# Designing a minibinder against the flagellar export chaperone FlgN

Target, FlgN from Planctomycetota: MTPARMDSKVDALVAALDEDIRHTESTLSQLDALRGLIIKRDDAALEELLHGLKQEAESRAAAARRREAIRKDLADEMGCDLGAMTLSALKDALSGPRRQAVADRQMRLRSLIDHLKREYALTSALVADCARFNRSLMRAFFGLDAKGQTTYSARGAARHQADAALVNLHY

Starting binder: SSDVLEEIEEELEDLDFIDDEDFEEFLEEQLEAILESLFEGFAEIDDSDDDLFASDGISSDHIIEFALFAKLLYRYNRRKIKKKA

Folding the sequences together gives this model.
Amino acid sequence: MTPARMDSKVDALVAALDEDIRHTESTLSQLDALRGLIIKRDDAALEELLHGLKQEAESRAAAARRREAIRKDLADEMGCDLGAMTLSALKDALSGPRRQAVADRQMRLRSLIDHLKREYALTSALVADCARFNRSLMRAFFGLDAKGQTTYSARGAARHQADAALVNLHY
Amino acid sequence: SSDVLEEIEEELEDLDFIDDEDFEEFLEEQLEAILESLFEGFAEIDDSDDDLFASDGISSDHIIEFALFAKLLYRYNRRKIKKKA
Repeated sequence: MTPARMDSKVDALVAALDEDIRHTESTLSQLDALRGLIIKRDDAALEELLHGLKQEAESRAAAARRREAIRKDLADEMGCDLGAMTLSALKDALSGPRRQAVADRQMRLRSLIDHLKREYALTSALVADCARFNRSLMRAFFGLDAKGQTTYSARGAARHQADAALVNLHY
Repeated sequence: SSDVLEEIEEELEDLDFIDDEDFEEFLEEQLEAILESLFEGFAEIDDSDDDLFASDGISSDHIIEFALFAKLLYRYNRRKIKKKA
């Protein structure tokens, strides 16, 4: 691969990283919206959100496949194993504006992933609370069919929240 | 994960044919599967030490799974309330 073609592949990777950033920003916004819709129990709006998410899924998958193809090409050109082809490795091999472009996207993605962890933790906690509330509702409407599960159901919901908290607090 | 997504979508299509005890067990199993998949995705990111390529491990599938789980829960509750009334 000529230097001009490697530069073109880096420019294509930066564009693909911008798509990843855009998709991640959209996911963050959608998680915030999802929690609101869950609290309101707005089934029609949940269906609309779900429809939009499903419509975007193939576009997200196609973008990921294209980015991975570019990463593979760059790893081959640099003579490194695919598992060693990281943003840090690429940044270290670059200079000037392209190095800065990759560094900026790496920093932004790192920040977005930290934010995404927090948003998923909040959503996990809410969904677990909704499941616990559902068990209480079923007990109220259908008698004592869950009586033998009173302590276990509380322990089960707490275990799910603890597991989600451990994911967010671990490392 | 795609397995959790497929199972939830199938239950949304067949909701009238599942009894209450089986449904509550199904909900617990799916929530645990969603949380385990999410934990694995974040663990892959931490192990990779590279934010770019690990972001696919926390895909939009998890938000879809949470949305479907909530929808299933609410539709089941409304169905049970209607049957009792």

Nothing here was tested at the bench, so all structures and effects on binding are a model's predictions.

## Step 1: L31F/L38R/F66Y

What does L31F/L38R/F66Y do across the binder's third and fourth helices?

Prediction: a large loss. Originally, binder L31 rests on target A128, L38 on target Y120, and F66 on target Y120, T123, S124 and V127. The variant has no reliable placement. Added bulk or polarity may disturb this snug packing, but no single mutation can be blamed.

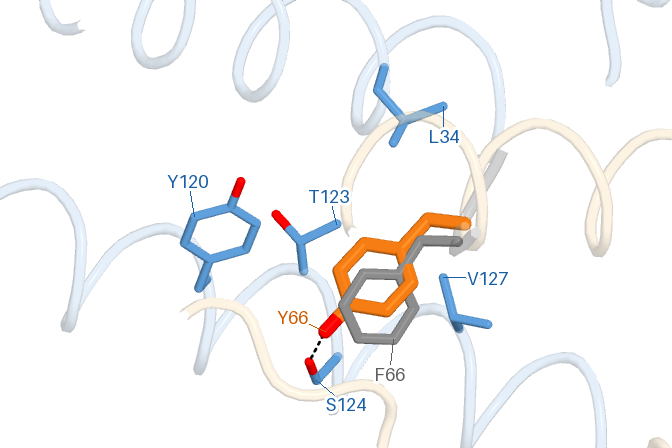
F66Y near target Y120, T123, S124 and V127, with the old side chain gray, the new one orange and target residues blue. These views use one predicted model apiece and draw its polar contacts as dashes; only those that persist from model to model count as bonds in the text.

## Step 2: E28D

Does E28D, a shorter acid in the binder's third helix, matter?

Prediction: it is neutral. The binder shifts position, but either acid forms a salt bridge with target R135, suggesting that reach is not critical. The starting design stays.

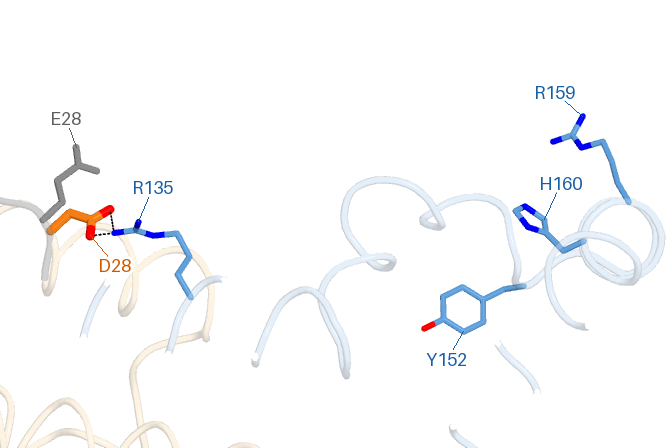
E28D beside target R135.

## Step 3: D20V

How does D20V, in the same helix, fare?

Prediction: it outperforms the start in silico. Binder D20 has no lasting target contact, whereas valine packs against target F142, probably benefiting from covering an exposed aromatic ring. Elsewhere, binder E24 settles against target R135, and binder K71 loses its salt bridge to target D43. D20V is carried forward.

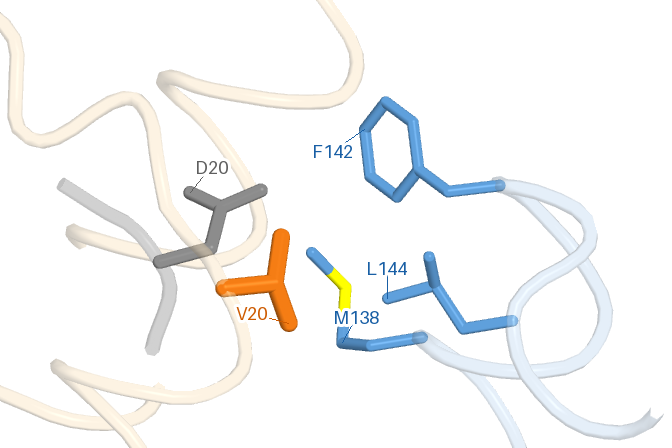
D20V near target M138, F142 and L144.

## Step 4: R78K

What follows from R78K in the binder's fourth helix?

Prediction: no appreciable change. Binder R78 forms a salt bridge with target D43, while lysine finds no regular partner. That pairing appears dispensable, but the mutation offers no advantage and is dropped.

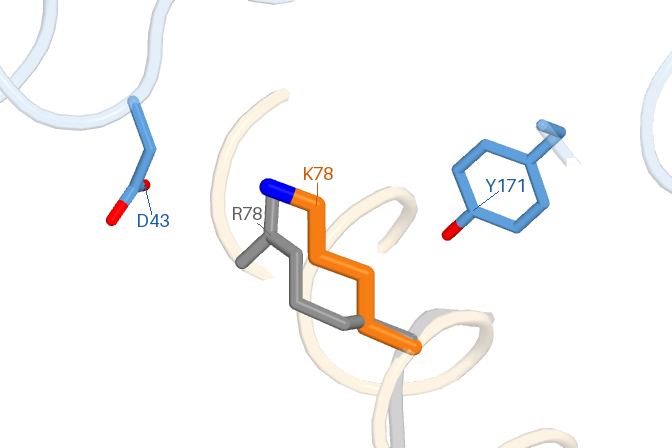
R78K near target D43.

## Step 5: Y74F

What happens when Y74F removes a hydroxyl from the binder's fourth helix?

Prediction: the effect is neutral. The hydrogen bond to the backbone of target I38 disappears, while the ring still touches target I38, R41 and L46. The hydroxyl seems to contribute little overall. Y74 stays for now.

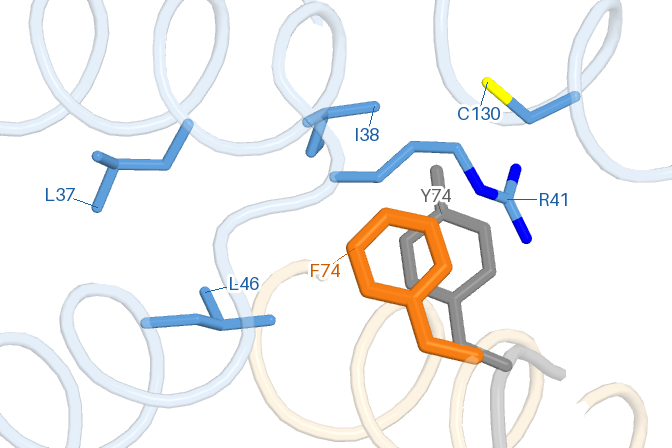
Y74F among target I38, R41 and L46.

## Step 6: E24L

How does the binder's third helix respond to E24L?

Prediction: binding is greatly diminished. Binder E24 lies against target R135 and forms a salt bridge with R139. Leucine cannot pair with a charge, which may matter in this background, but the variant has no dependable pose to confirm it. E24 remains.

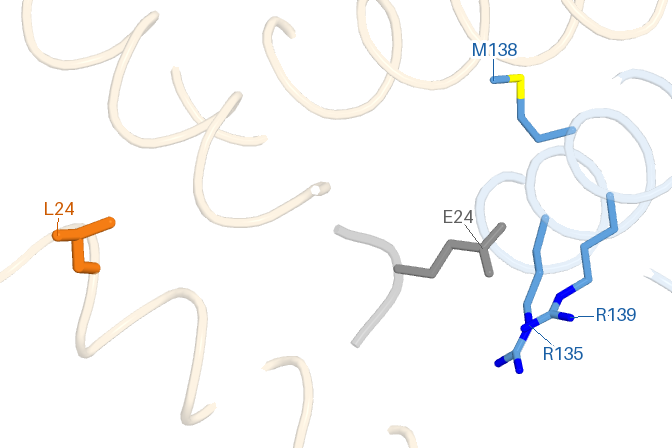
E24L, overlaid on the earlier design's pose, near target R135, M138 and R139.

## Step 7: A67D

What is the effect of A67D, in the binder's fourth helix?

Prediction: it is strongly deleterious. Binder A67 only grazes target L34 and L50, and with aspartate no convincing complex emerges. Burying a charge beside leucines is a likely cost, so even a lightly touching residue can be constrained. A67 stays.

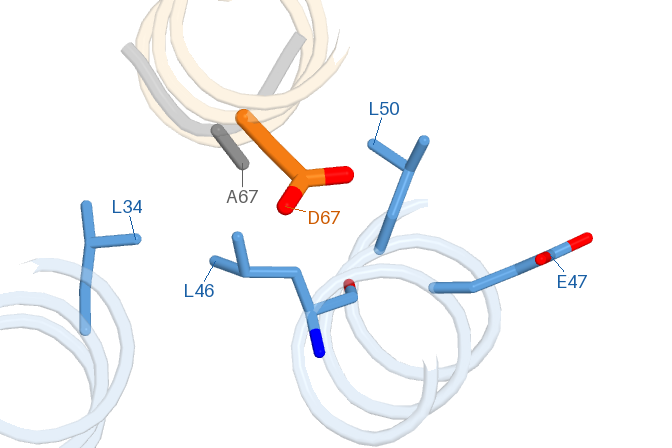
A67D, overlaid on the earlier design's pose, near target L34 and L50.

## Step 8: F53R

How does F53R fare in the loop between the binder's third and fourth helices?

Prediction: it underperforms badly in silico. Binder F53 nestles among target L13, R67, R71, T86 and L87, whereas the arginine variant cannot be placed with confidence. It removes the ring and brings positive charge toward two target arginines, and either could hurt. It is discarded.

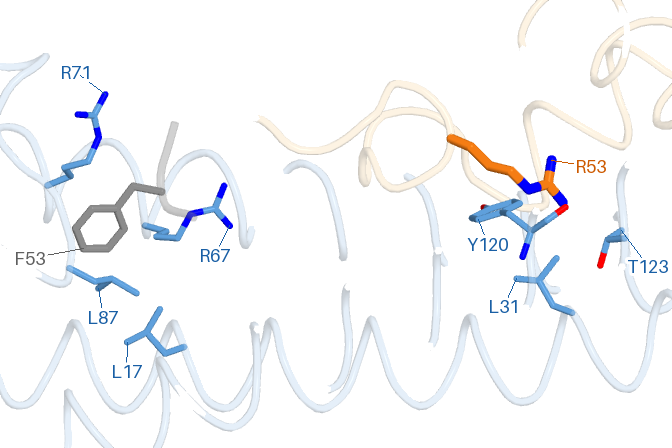
F53R, overlaid on the earlier design's pose, near target R67, R71 and L87.

## Step 9: A54W/A67F/K84Q

What comes of A54W/A67F/K84Q, spanning the binder's loop and fourth helix?

Prediction: a large loss. Beforehand, binder A54 has no consistent contact, A67 brushes target L34 and L50, and K84 touches target F141 and F142, hydrogen bonding to the F141 backbone. Afterward the pose is uncertain. Crowding at position 67 would fit the aspartate result, but the three effects cannot be separated. None is kept.

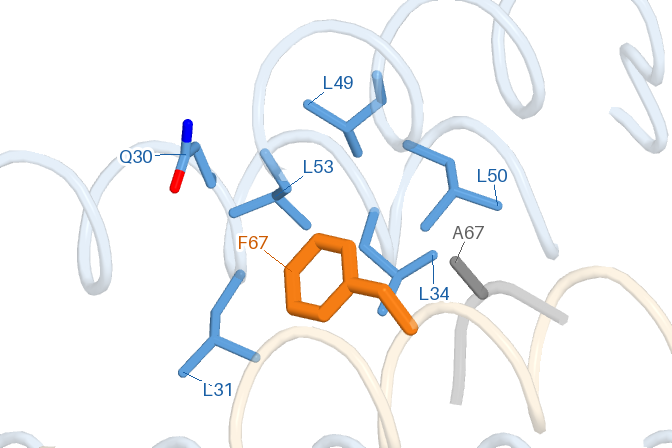
A67F near target L31, L34, L50 and L53.

## Step 10: F53S

What about F53S, a small polar residue in the binder's loop?

Prediction: this is severely deleterious. Serine is too short to fill the ring's place among target L13, R67, R71, T86 and L87, and no trustworthy pose results. Because both charged and uncharged replacements fare poorly, lost packing is the simplest shared explanation. F53 stays.

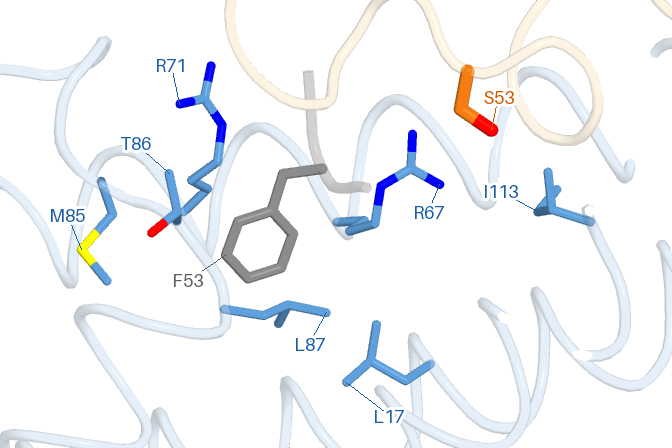
F53S, overlaid on the earlier design's pose, near target R67, R71, T86 and L87.

## Step 11: L35I/F42Y/K71H

How does L35I/F42Y/K71H play out across the binder's third and fourth helices?

Prediction: binding is sharply diminished. Binder position 35 still touches target S124, and position 42 adds target L116 to K117 and Y120. Position 71 trades packing on target E47 for a hydrogen bond to D43. The binder shifts and picks up other contacts, so the contacts do not explain the loss. The set is dropped.

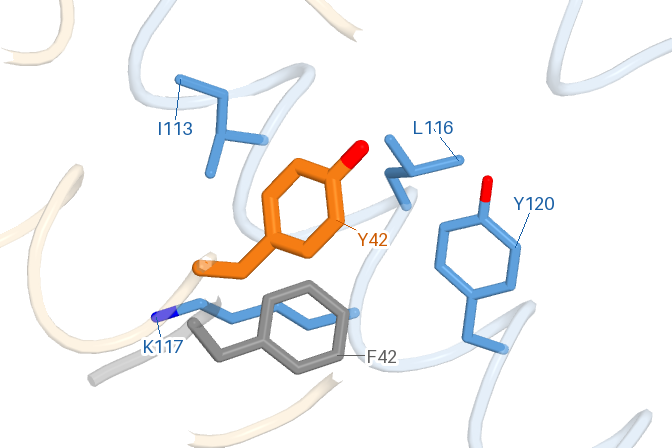
F42Y beside target L116, K117 and Y120.

## Step 12: E24L/A70I/Y74F

What happens when the binder's E24L and Y74F return with a third mutation, as E24L/A70I/Y74F?

Prediction: a gain over the best design so far. Binder L24 gives up the salt bridge to target R139 but packs on R135 and M138. Binder A70 touches only target I38, while isoleucine also reaches L46, V127 and C130. Binder F74 retains only target R41.

Fuller hydrophobic packing is a plausible reason, though A70I is never tested alone. E24L by itself is a large predicted loss, so its effect evidently depends on its companions. All three are carried forward.

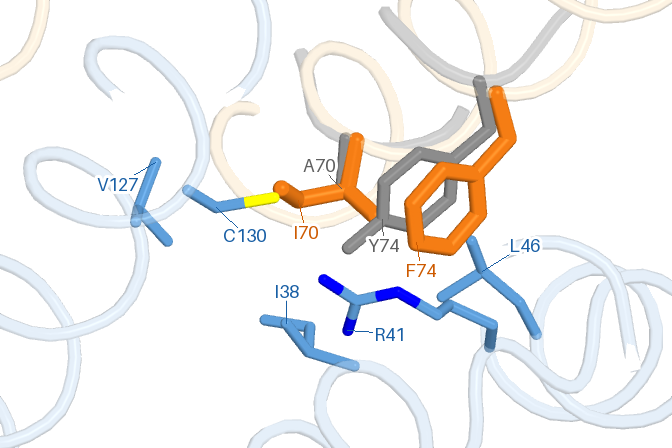
Y74F and A70I among target I38, R41, L46, V127 and C130.

## Step 13: E28D

How does the binder's E28D behave in this new background?

Prediction: it is neutral again. The salt bridge to target R135 persists, supporting the idea that either acid serves. E28 is retained.

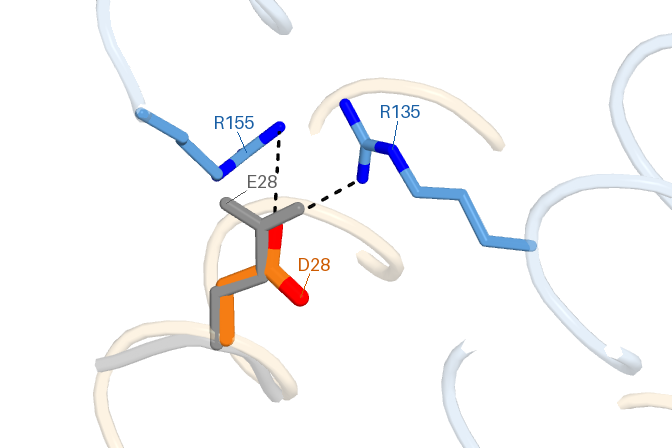
E28D near target R135 and R155.

## Step 14: L24D/I64V/L73Y

What does L24D/I64V/L73Y do to the binder's third and fourth helices?

Prediction: the trio underperforms by a wide margin in silico. Before the change, binder L24 covers target R135 and M138, I64 meets target L53, and L73 meets target C130 and N134. The variant lacks a credible pose. Three packing sites change size or polarity together, leaving the cause unresolved, and none of the changes is kept.

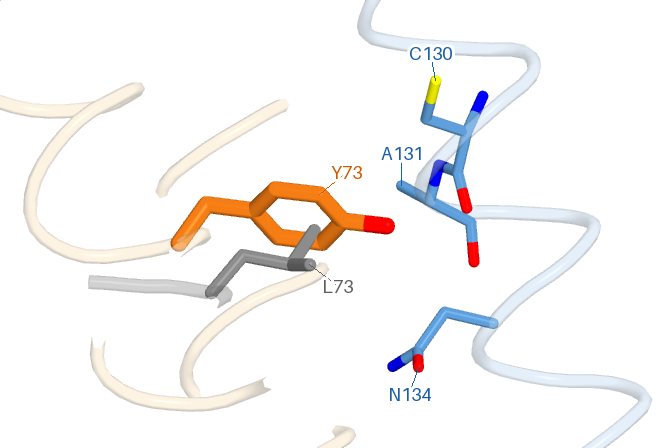
L73Y near target C130, A131 and N134.

## Step 15: F66M

How does F66M affect the binder's fourth helix?

Prediction: essentially no change. Methionine touches the same target residues as phenylalanine: Y120, T123, S124 and V127. A flexible hydrophobic chain can apparently stand in for the ring, though F66 stays.

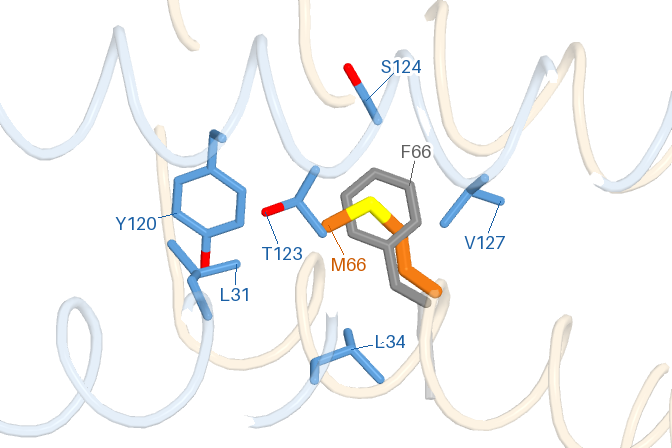
F66M against target Y120, T123, S124 and V127.

## Step 16: I64M/I70A/N77S

What results from I64M/I70A/N77S, all in the binder's fourth helix?

Prediction: the combination is neutral. Binder M64 adds target L50 to L53, while A70 falls back to target I38 alone. Binder S77 keeps the hydrogen bond to target N134 but loses M138. New packing, including binder K71 and F74 on target L46, may offset the losses, so isoleucine at 70 is not indispensable. The set is not adopted.

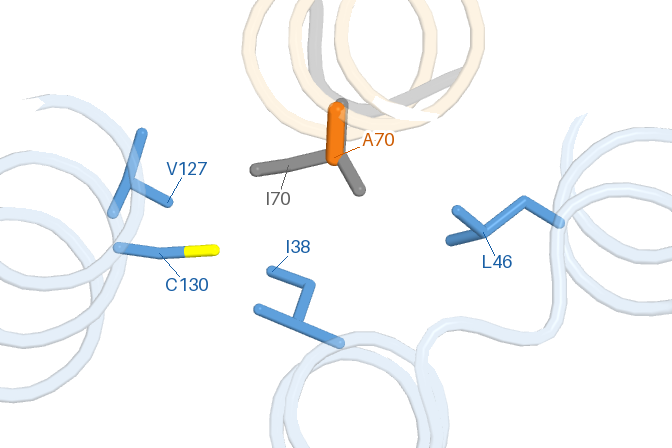
I70A near target I38, L46, V127 and C130.

## The resulting design

The overall best carries D20V/E24L/A70I/Y74F and far outperforms the start in silico, with a confidently predicted interface.

Final binder: SSDVLEEIEEELEDLDFIDVEDFLEFLEEQLEAILESLFEGFAEIDDSDDDLFASDGISSDHIIEFALFIKLLFRYNRRKIKKKA

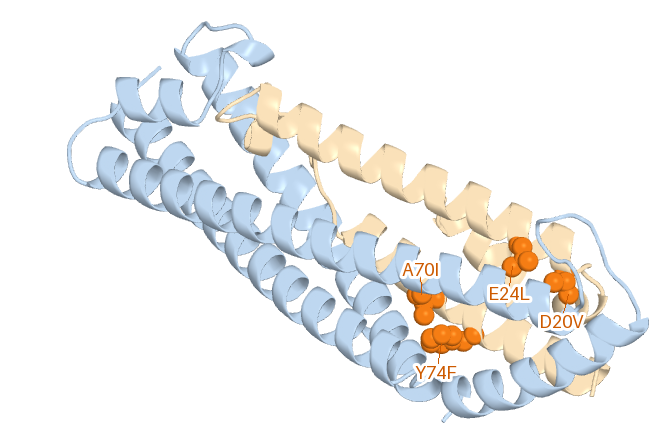
The whole final complex, with the target pale blue, the binder pale orange and side chains that differ from the start shown as orange spheres.

## What FlgN wants from a binder

The predictions favor broad hydrophobic packing. Binder L38, F42, I58, I63 and F66 surround target Y120, with methionine also tolerated at 66. In the loop, they favor keeping F53 against target L13, L87, R67 and R71, and avoiding arginine or serine there. Binder position 67, beside target L50, seems to suit a small nonpolar residue, and aspartate should be avoided.

Valine at binder position 20, by target F142, is the one individually isolated predicted gain. L24, I70 and F74 are favored as a set, whereas L24 alone is not.

Several polar contacts look more forgiving. Either acid at binder position 28 pairs with target R135, and the R78 salt bridge or Y74 hydroxyl can go at little predicted cost. Changing several established packing sites at once is risky, even when the modelled contacts multiply.